A phenylalanine on one of the target's helices lies where the binder's strands and long helix meet. The target is a LysR family transcriptional regulator substrate-binding protein from Actinomycetes, possibly a single domain of it, and the design is a 93-residue minibinder. Every verdict on binding, like every structure here, is computed rather than measured.

Target sequence: MDEALGLVDSDEADVALLPTPSSGRFTITAVAEEEIVLATASGHPLARQSAVRLEDLEGAPLVHFAPDNGLSTWLDQSFARAGVRLEPVMRTSVTTAAPQLAAAGLGIAVCPVSAVSDGFPGAVRPFSPRWIRQLVAVTSGEPDPLVARFIGNLRSHGVRVPRGVRAQLAEGGSSAGGSSAGTPGPSS

Starting binder: MKKRKKLTYEKLSKKVPNEPKMIVFSRDEEKGPDDFNIVVYDKGNEKKAKENSKKLEKLKEDLKKEGKSLDEILDEMAKETMKIFFQMIFGLN

The predicted pose of the binder on its target:
Amino acid sequence: MDEALGLVDSDEADVALLPTPSSGRFTITAVAEEEIVLATASGHPLARQSAVRLEDLEGAPLVHFAPDNGLSTWLDQSFARAGVRLEPVMRTSVTTAAPQLAAAGLGIAVCPVSAVSDGFPGAVRPFSPRWIRQLVAVTSGEPDPLVARFIGNLRSHGVRVPRGVRAQLAEGGSSAGGSSAGTPGPSS
Amino acid sequence: MKKRKKLTYEKLSKKVPNEPKMIVFSRDEEKGPDDFNIVVYDKGNEKKAKENSKKLEKLKEDLKKEGKSLDEILDEMAKETMKIFFQMIFGLN
């Protein structure tokens, strides 16, 4: 991040596009968001929870990504930072294959939500706290009109989450406020 | 007066040795007041990053040859850039 800021600050670049937001005197524009989620078979024990903590995955059999997939190293670093060890039982170069294999019962998948199809036969659960990865454009101050137009166009070509998947994440994570057997809470 | 030099993958690798992935957009005043340069940088997949950078340059030049307006060029370039960005970060097609 600091190195990318140096490019913009030194006037060698007008925009740097990266997945991690930065701070300071630079202008940061979110151009897209992607949530990292758990995908499982519908009967998996972890799917009984409305949201999962990353440490809850300790020792779990993982449908992981092959080294040539851009997610493999980043996820391993994230697991290491959280102190959680999963057991990769298979690896795929195809990001969308991971939740599909998890739905078939071959393990769990930790994947971007956009890899989960509408009508997904398994369970999708958010992490707690929600694991959001922003994609940002970084500039030095207010960009000129050409640069601003390009950034605006980037935002218009972002990826959308399928409605069925979004509903499952909302019900499983942020909308399940203290459910109890037989007695629904007040709406709000 | 000294003009901004075009950024290359090799120049980026020296200036951002600890950045794993990014895309850099720069005005390219040597080519014209409305021209620009886009470099895709991926430390873990240099070959693909260079291929994507060349793809973006070819797309820009093709659109210019087709007589597209600046607005049309910026929109098509942003569309392809976001596609590459998602592929690079998330492995999505």

That phenylalanine is target Phe150. The binder's first strand pairs with target Asp14 through Leu17, while its third helix runs past Phe150 toward target Leu135. Each candidate makes substitutions in the incumbent, the best binder so far.

## Candidate 1: Ile38→Thr, Phe90→Met

Ile38, in the second strand, touches target Phe150. Phe90, ending the third helix, nestles among target Glu34, Leu71, Pro112, Arg133 and Leu135. Upon these substitutions, the complex is predicted to form less readily. Thr38 makes no lasting contact, and Met90 keeps only Glu34 and Pro112, so lost hydrophobic packing at either site may be responsible.

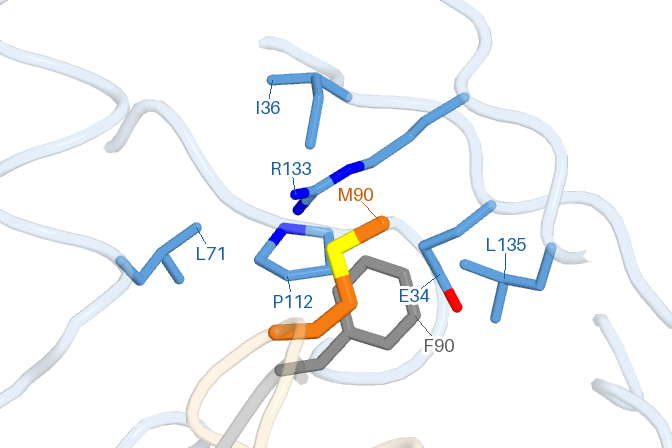
Phe90→Met near target Glu34, Pro112 and Leu135, with the old side chain gray, the new one orange and target residues blue. Dashes in these pictures mark polar contacts in a single prediction; some don't hold up in repeat predictions, and the text doesn't count them.

## Candidate 2: Val16→Ile, Leu74→Ile

Loop residue Val16 meets target Glu3 and Leu7, while Leu74, in the third helix, lies against target Leu146, Arg149 and Phe150. If the binder takes on both isoleucines, its engagement is expected to be impaired. Both keep the same partners, leaving the result unexplained, though β-branched isoleucine generally suits helices less well than leucine.

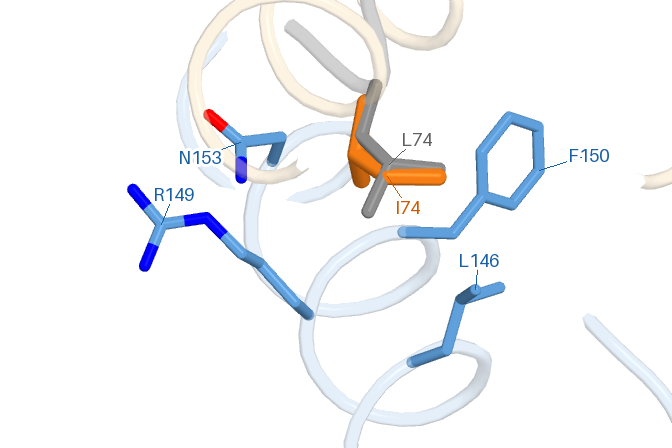
Leu74→Ile beside target Leu146, Arg149 and Phe150.

## Candidate 3: Lys21→Pro, Met88→Ile

Lys21, in the first strand, grazes target Leu18, Pro19 and Gly70, and helical Met88 just reaches Gly70. The pair is predicted to leave complex formation about the same, so the incumbent stays. Pro21 only brushes Pro19 and Ile88 has no stable partner, suggesting that both positions are peripheral.

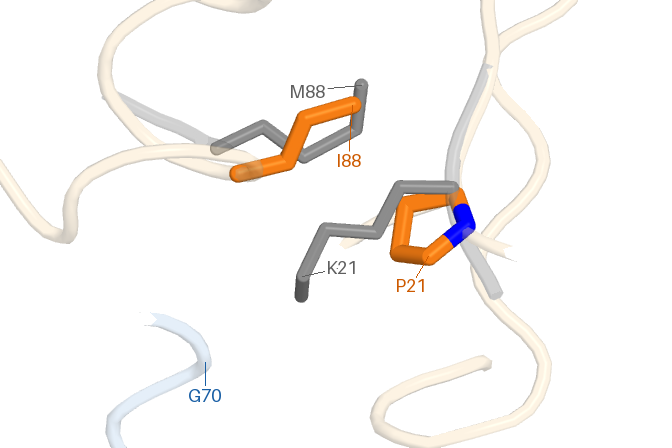
Lys21→Pro and Met88→Ile with target Gly70.

## Candidate 4: Lys15→Arg, Pro17→Ala, Ala78→Met

Lys15, in the first helix, forms a salt bridge with target Glu12, and loop residue Pro17 touches target Glu3. Ala78, in the third helix, faces target Phe150, Asn153 and Leu154. With these substitutions, the modelled complex forms far less readily. All these partners remain. Methionine may crowd a spot where the helices approach closely, but its effect is not isolated.

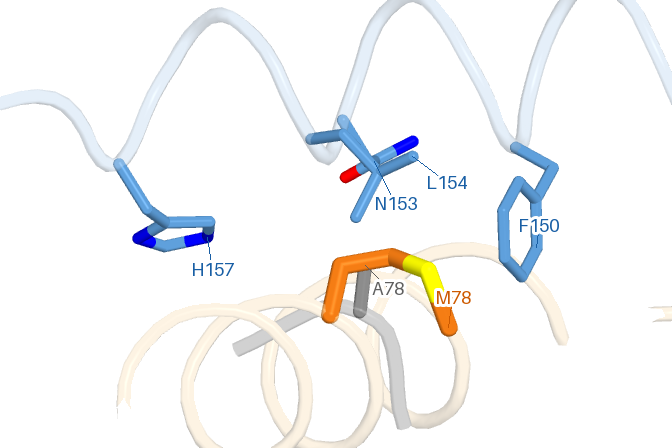
Ala78→Met against target Phe150, Asn153 and Leu154.

## Candidate 5: Val16→Ala, Phe85→Leu

Val16 contacts target Glu3 and Leu7, and helical Phe85 contacts target Leu17, Leu18 and Leu135. If the binder adopts both smaller residues, its predicted engagement is enhanced, making this the incumbent. Ala16 keeps Glu3, Leu85 keeps Leu135, and binder Leu92 gains target Ser114. Less bulk may let the binder settle more comfortably.

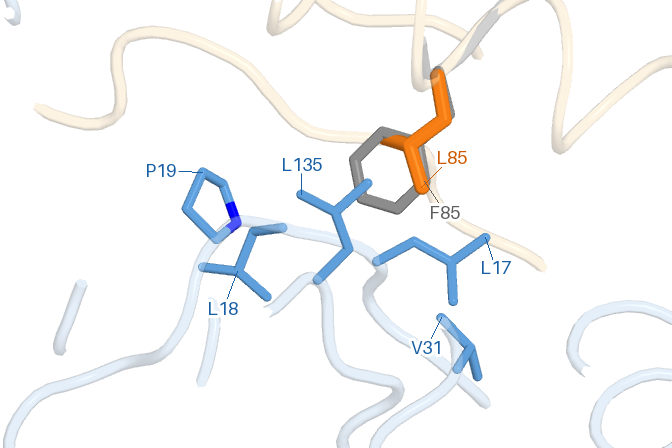
Phe85→Leu near target Leu17, Leu18 and Leu135.

## Candidate 6: Met22→Val, Asp75→Lys

Met22, in the first strand, now touches target Ala4 and Leu7, while helical Asp75 hydrogen-bonds to target His157. These substitutions are computed to favor complex formation and are carried forward. Val22 sits against target Ala4 and Ala16, and Lys75 against target Asn153. Valine's preference for strands may help, as may lysine's for helices.

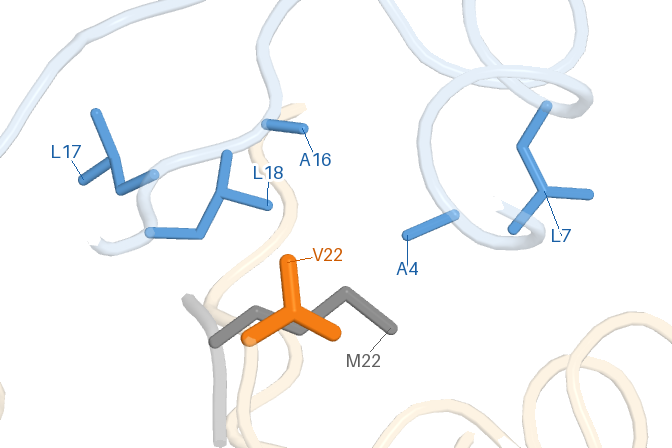
Met22→Val among target Ala4, Leu7 and Ala16.

## Candidate 7: Pro33→Ala, Phe86→Tyr, Leu92→Met

Loop residue Pro33 skims target Leu146. Helical Phe86 meets target Ala32, Leu135 and Val159, and Leu92, in the tail, meets target Thr95, Pro112 and Ala115. Upon these substitutions, the complex is predicted to form more readily, and all three are kept.

Tyr86 trades Val159 for target Glu34, to which it hydrogen-bonds. Met92 touches target Ser114 alongside those earlier partners, and Ala33 has no persistent contact. A hydroxyl plausibly suits this acidic edge of a hydrophobic patch, though the credit cannot be divided.

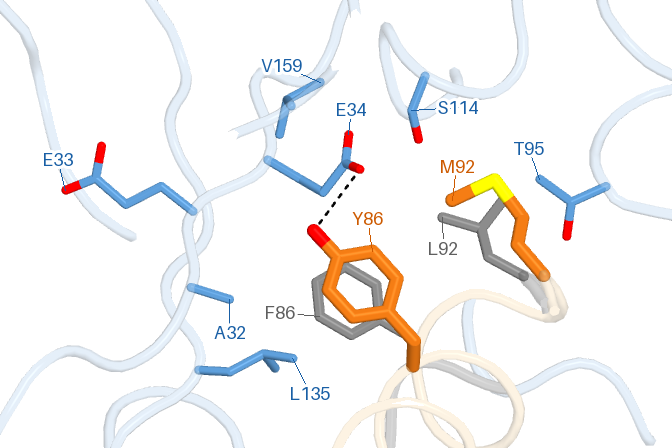
Leu92→Met and Phe86→Tyr with target Glu34, Thr95, Ser114 and Leu135.

## Candidate 8: Arg27→Asn, Ala78→Tyr

Arg27, in the first strand, forms a salt bridge with target Asp144 and leans on target Leu146 and Val147. Ala78 faces the target helix at Phe150. If the binder takes on both changes, its engagement is expected to be severely impaired. Asn27 hydrogen-bonds to Asp144 but loses the charge pairing and packing. Tyr78 keeps alanine's partners while binder Ile38 loses Phe150, suggesting that the ring wedges the surfaces apart.

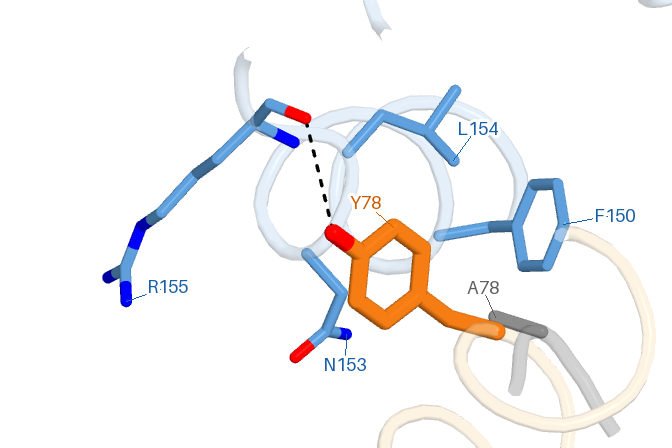
Ala78→Tyr against target Phe150, Asn153 and Leu154.

## Candidate 9: Val22→Asn, Ile23→Phe

Val22 touches target Ala4 and Ala16, and Ile23 pairs its backbone with target Leu17. The substitutions are predicted to strongly disfavor complex formation. Asn22 makes only glancing contact, while Phe23 keeps the pairing and reaches target Phe150. A polar amide probably suits the alanine patch poorly, and the added ring may crowd its neighbors.

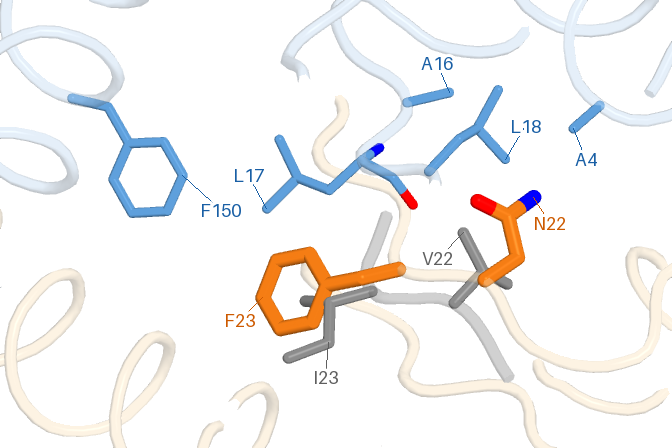
Ile23→Phe and Val22→Asn near target Ala4, Ala16, Leu17 and Phe150.

## Candidate 10: Leu7→Phe, Leu74→Gln

Binder Leu7, in a loop, lightly brushes the target's own Leu7, Glu12 and Ala13. Leu74 covers target Leu146, Arg149 and Phe150. With both replaced, the modelled complex forms less readily. Phe7 rests on target Leu7, but Gln74 loses Leu146, as does binder Phe25. Glutamine may loosen this hydrophobic cluster.

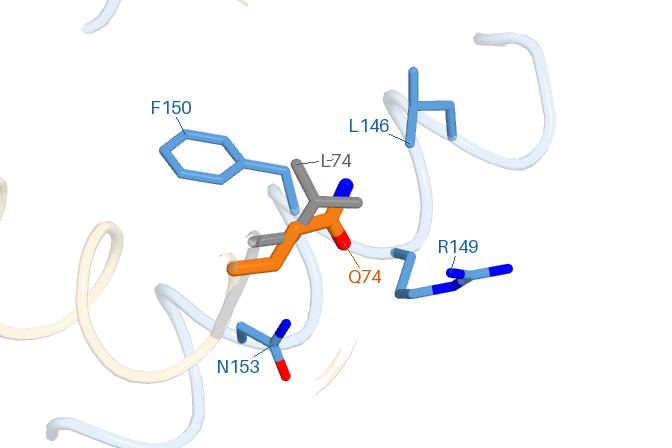
Leu74→Gln beside target Leu146, Arg149 and Phe150.

## Candidate 11: Ala78→Ser, Tyr86→Lys

Ala78 adjoins target Phe150, and Tyr86 engages target Ala32, Glu34 and Leu135. If the binder adopts this pair, its predicted engagement is impaired. Ser78 adds a hydrogen bond to the Phe150 backbone. Lys86 abandons tyrosine's partners for the backbone of target His157, forming no salt bridge with Glu34. Losing the ring's packing is a plausible cost.

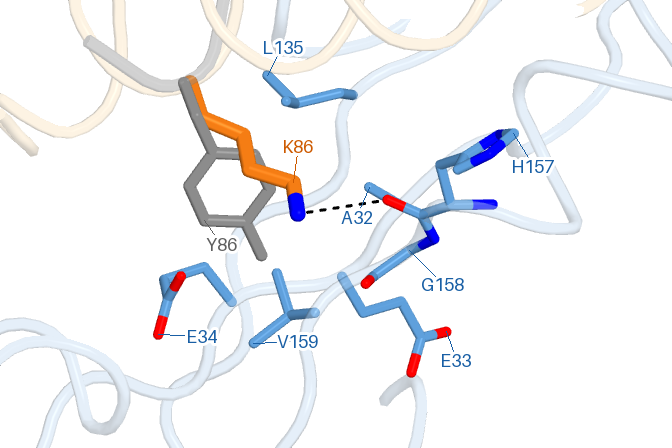
Tyr86→Lys with target Ala32, Glu34, Leu135 and His157.

## Candidate 12: Ala16→Ser, Lys75→Asp, Tyr86→Leu

Ala16 touches target Glu3, Lys75 touches target Asn153, and Tyr86 spans target Ala32, Glu34 and Leu135. The combination is computed to disfavor complex formation. Ser16 keeps Glu3, Asp75 returns to target His157, and Leu86 reaches only target Val159. Binder Phe90 and Met92 both lose target Thr95, so the binder's tail end may be less well seated.

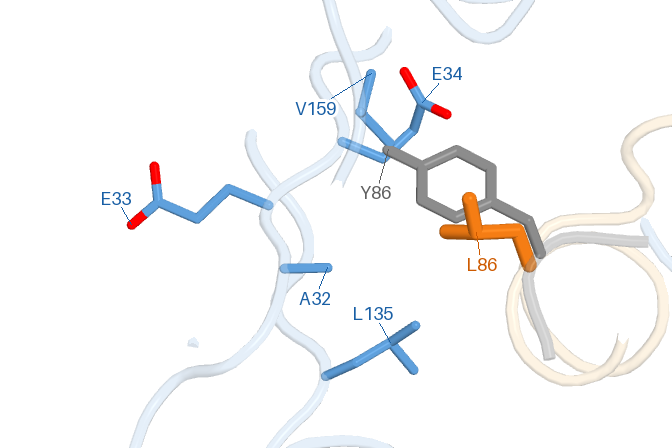
Tyr86→Leu with target Glu34, Leu135 and Val159.

## Candidate 13: Leu7→His, Pro17→Glu, Leu74→Met

Binder Leu7 grazes target Glu12, Pro17 rests on target Glu3, and Leu74 meets target Leu146, Arg149 and Phe150. Upon these substitutions, the complex is predicted to form less readily. His7 hydrogen-bonds to the Glu12 backbone, but Met74 loses Arg149 and Glu17 has no regular partner, perhaps repelled by Glu3. Either loss could matter.

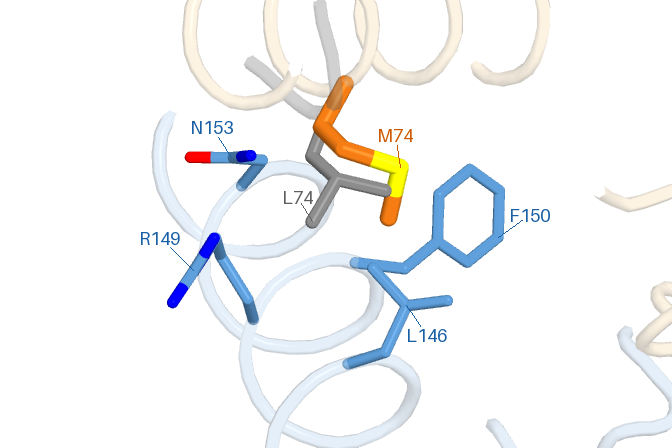
Leu74→Met beside target Leu146, Arg149 and Phe150.

## Candidate 14: Thr81→Trp, Met82→Val

In the third helix, Thr81 contacts target Phe150 and Leu154, and Met82 contacts target Val31 and Leu154. If the binder takes on both substitutions, its engagement is expected to suffer greatly. Trp81 adds target Leu17, while Val82 touches only target His157. Tryptophan may overfill its space, and valine seems too short to replace methionine.

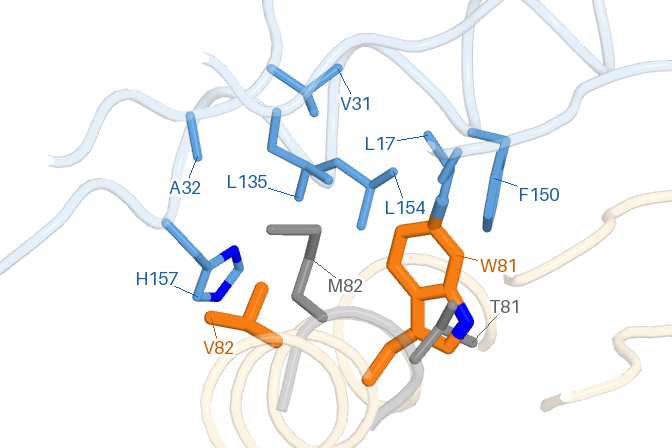
Thr81→Trp and Met82→Val among target Leu17, Val31, Phe150 and Leu154.

## Candidate 15: Arg4→Tyr, Leu12→Tyr, Phe25→Arg

Loop residue Arg4 forms salt bridges with target Asp11 and Asp14, and Leu12, in the first helix, touches target Leu7. Phe25 pairs its backbone with target Asp14 and Val15, setting its ring against target Leu146, Val147 and Phe150. These substitutions are predicted to disfavor complex formation sharply.

Tyr12 adds target Glu3, but Tyr4 disengages and Arg25 shifts to target Asp11 and Glu12, losing the strand pairing. Losing both the salt bridges and a hydrophobic anchor probably displaces the binder.

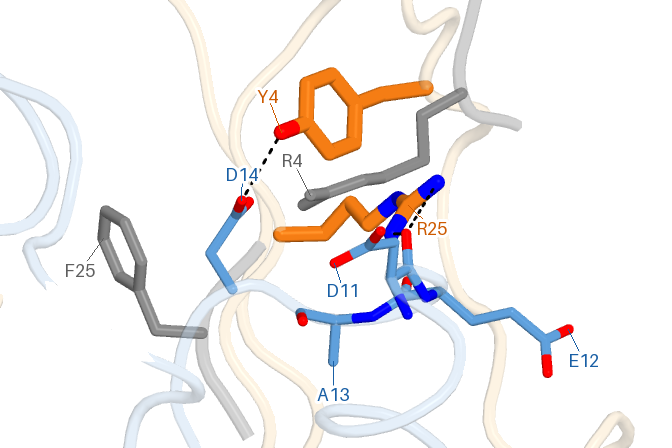
Phe25→Arg and Arg4→Tyr near target Asp11 through Asp14, with the old binder laid onto the new pose.

## Candidate 16: Lys15→Arg, Phe25→Ser

Lys15 contacts target Leu7 and Glu12, while Phe25 links the target's strand to its Phe150 helix. With both replaced, the modelled complex forms less readily. Arg15 moves to target Glu3, and Ser25 to target Glu12 and Ala13. The pairing at position 25 disappears again, suggesting that the ring helps hold the backbone in place.

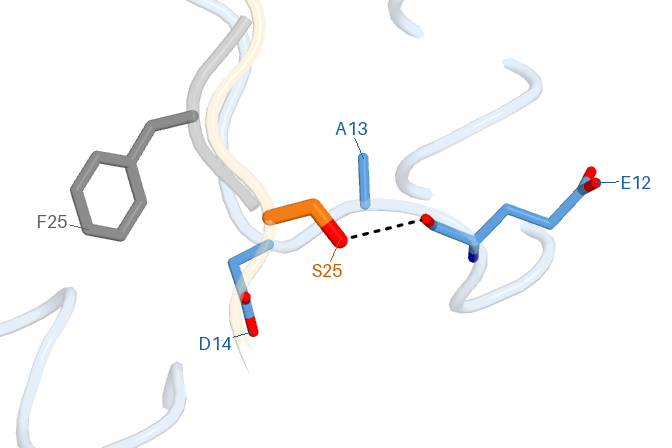
Phe25→Ser near target Glu12, Ala13 and Asp14, with the old binder superimposed on the new pose.

## What the target wants

The best design is candidate 7, predicted to bind far better than the start, with a confidently modelled interface. It carries Val16→Ala, Met22→Val, Pro33→Ala, Asp75→Lys, Phe85→Leu, Phe86→Tyr and Leu92→Met.

Final binder: MKKRKKLTYEKLSKKAPNEPKVIVFSRDEEKGADDFNIVVYDKGNEKKAKENSKKLEKLKEDLKKEGKSLDEILKEMAKETMKILYQMIFGMN

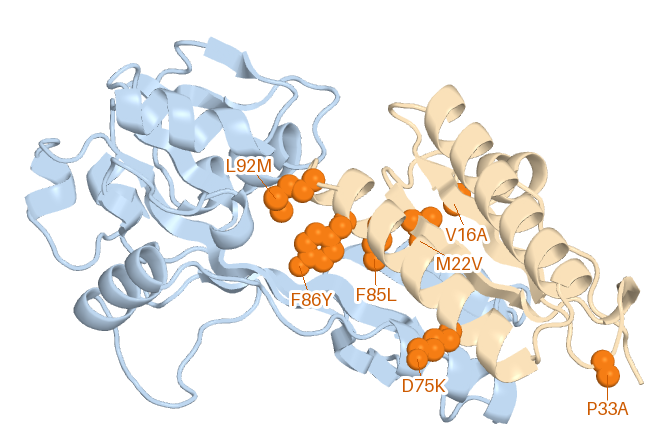
The final complex, with the target pale blue, the binder pale orange and side chains that differ from the start as orange spheres.

Because substitutions always come in groups here, preferences at single positions are inferences. The predictions favor a binder strand paired with the target's, with nonpolar Val22 and Ile23, aromatic Phe25 reaching target Phe150, and arginines at binder positions 4 and 27 facing target aspartates.

Along the binder's third helix, they favor leucine at 74, lysine over aspartate at 75, tiny alanine at 78, modest threonine at 81 and long, nonpolar methionine at 82. Near target Leu135, they favor binder Leu85 and the rings of Tyr86 and Phe90, with the tyrosine hydrogen-bonded to target Glu34.

They argue against bulk at binder positions 78 and 81, polar side chains at 22, 25 and 74, and removing the rings at 86 and 90. Around target Phe150, a larger side chain can keep or even add contacts in a design whose predicted binding is much weaker.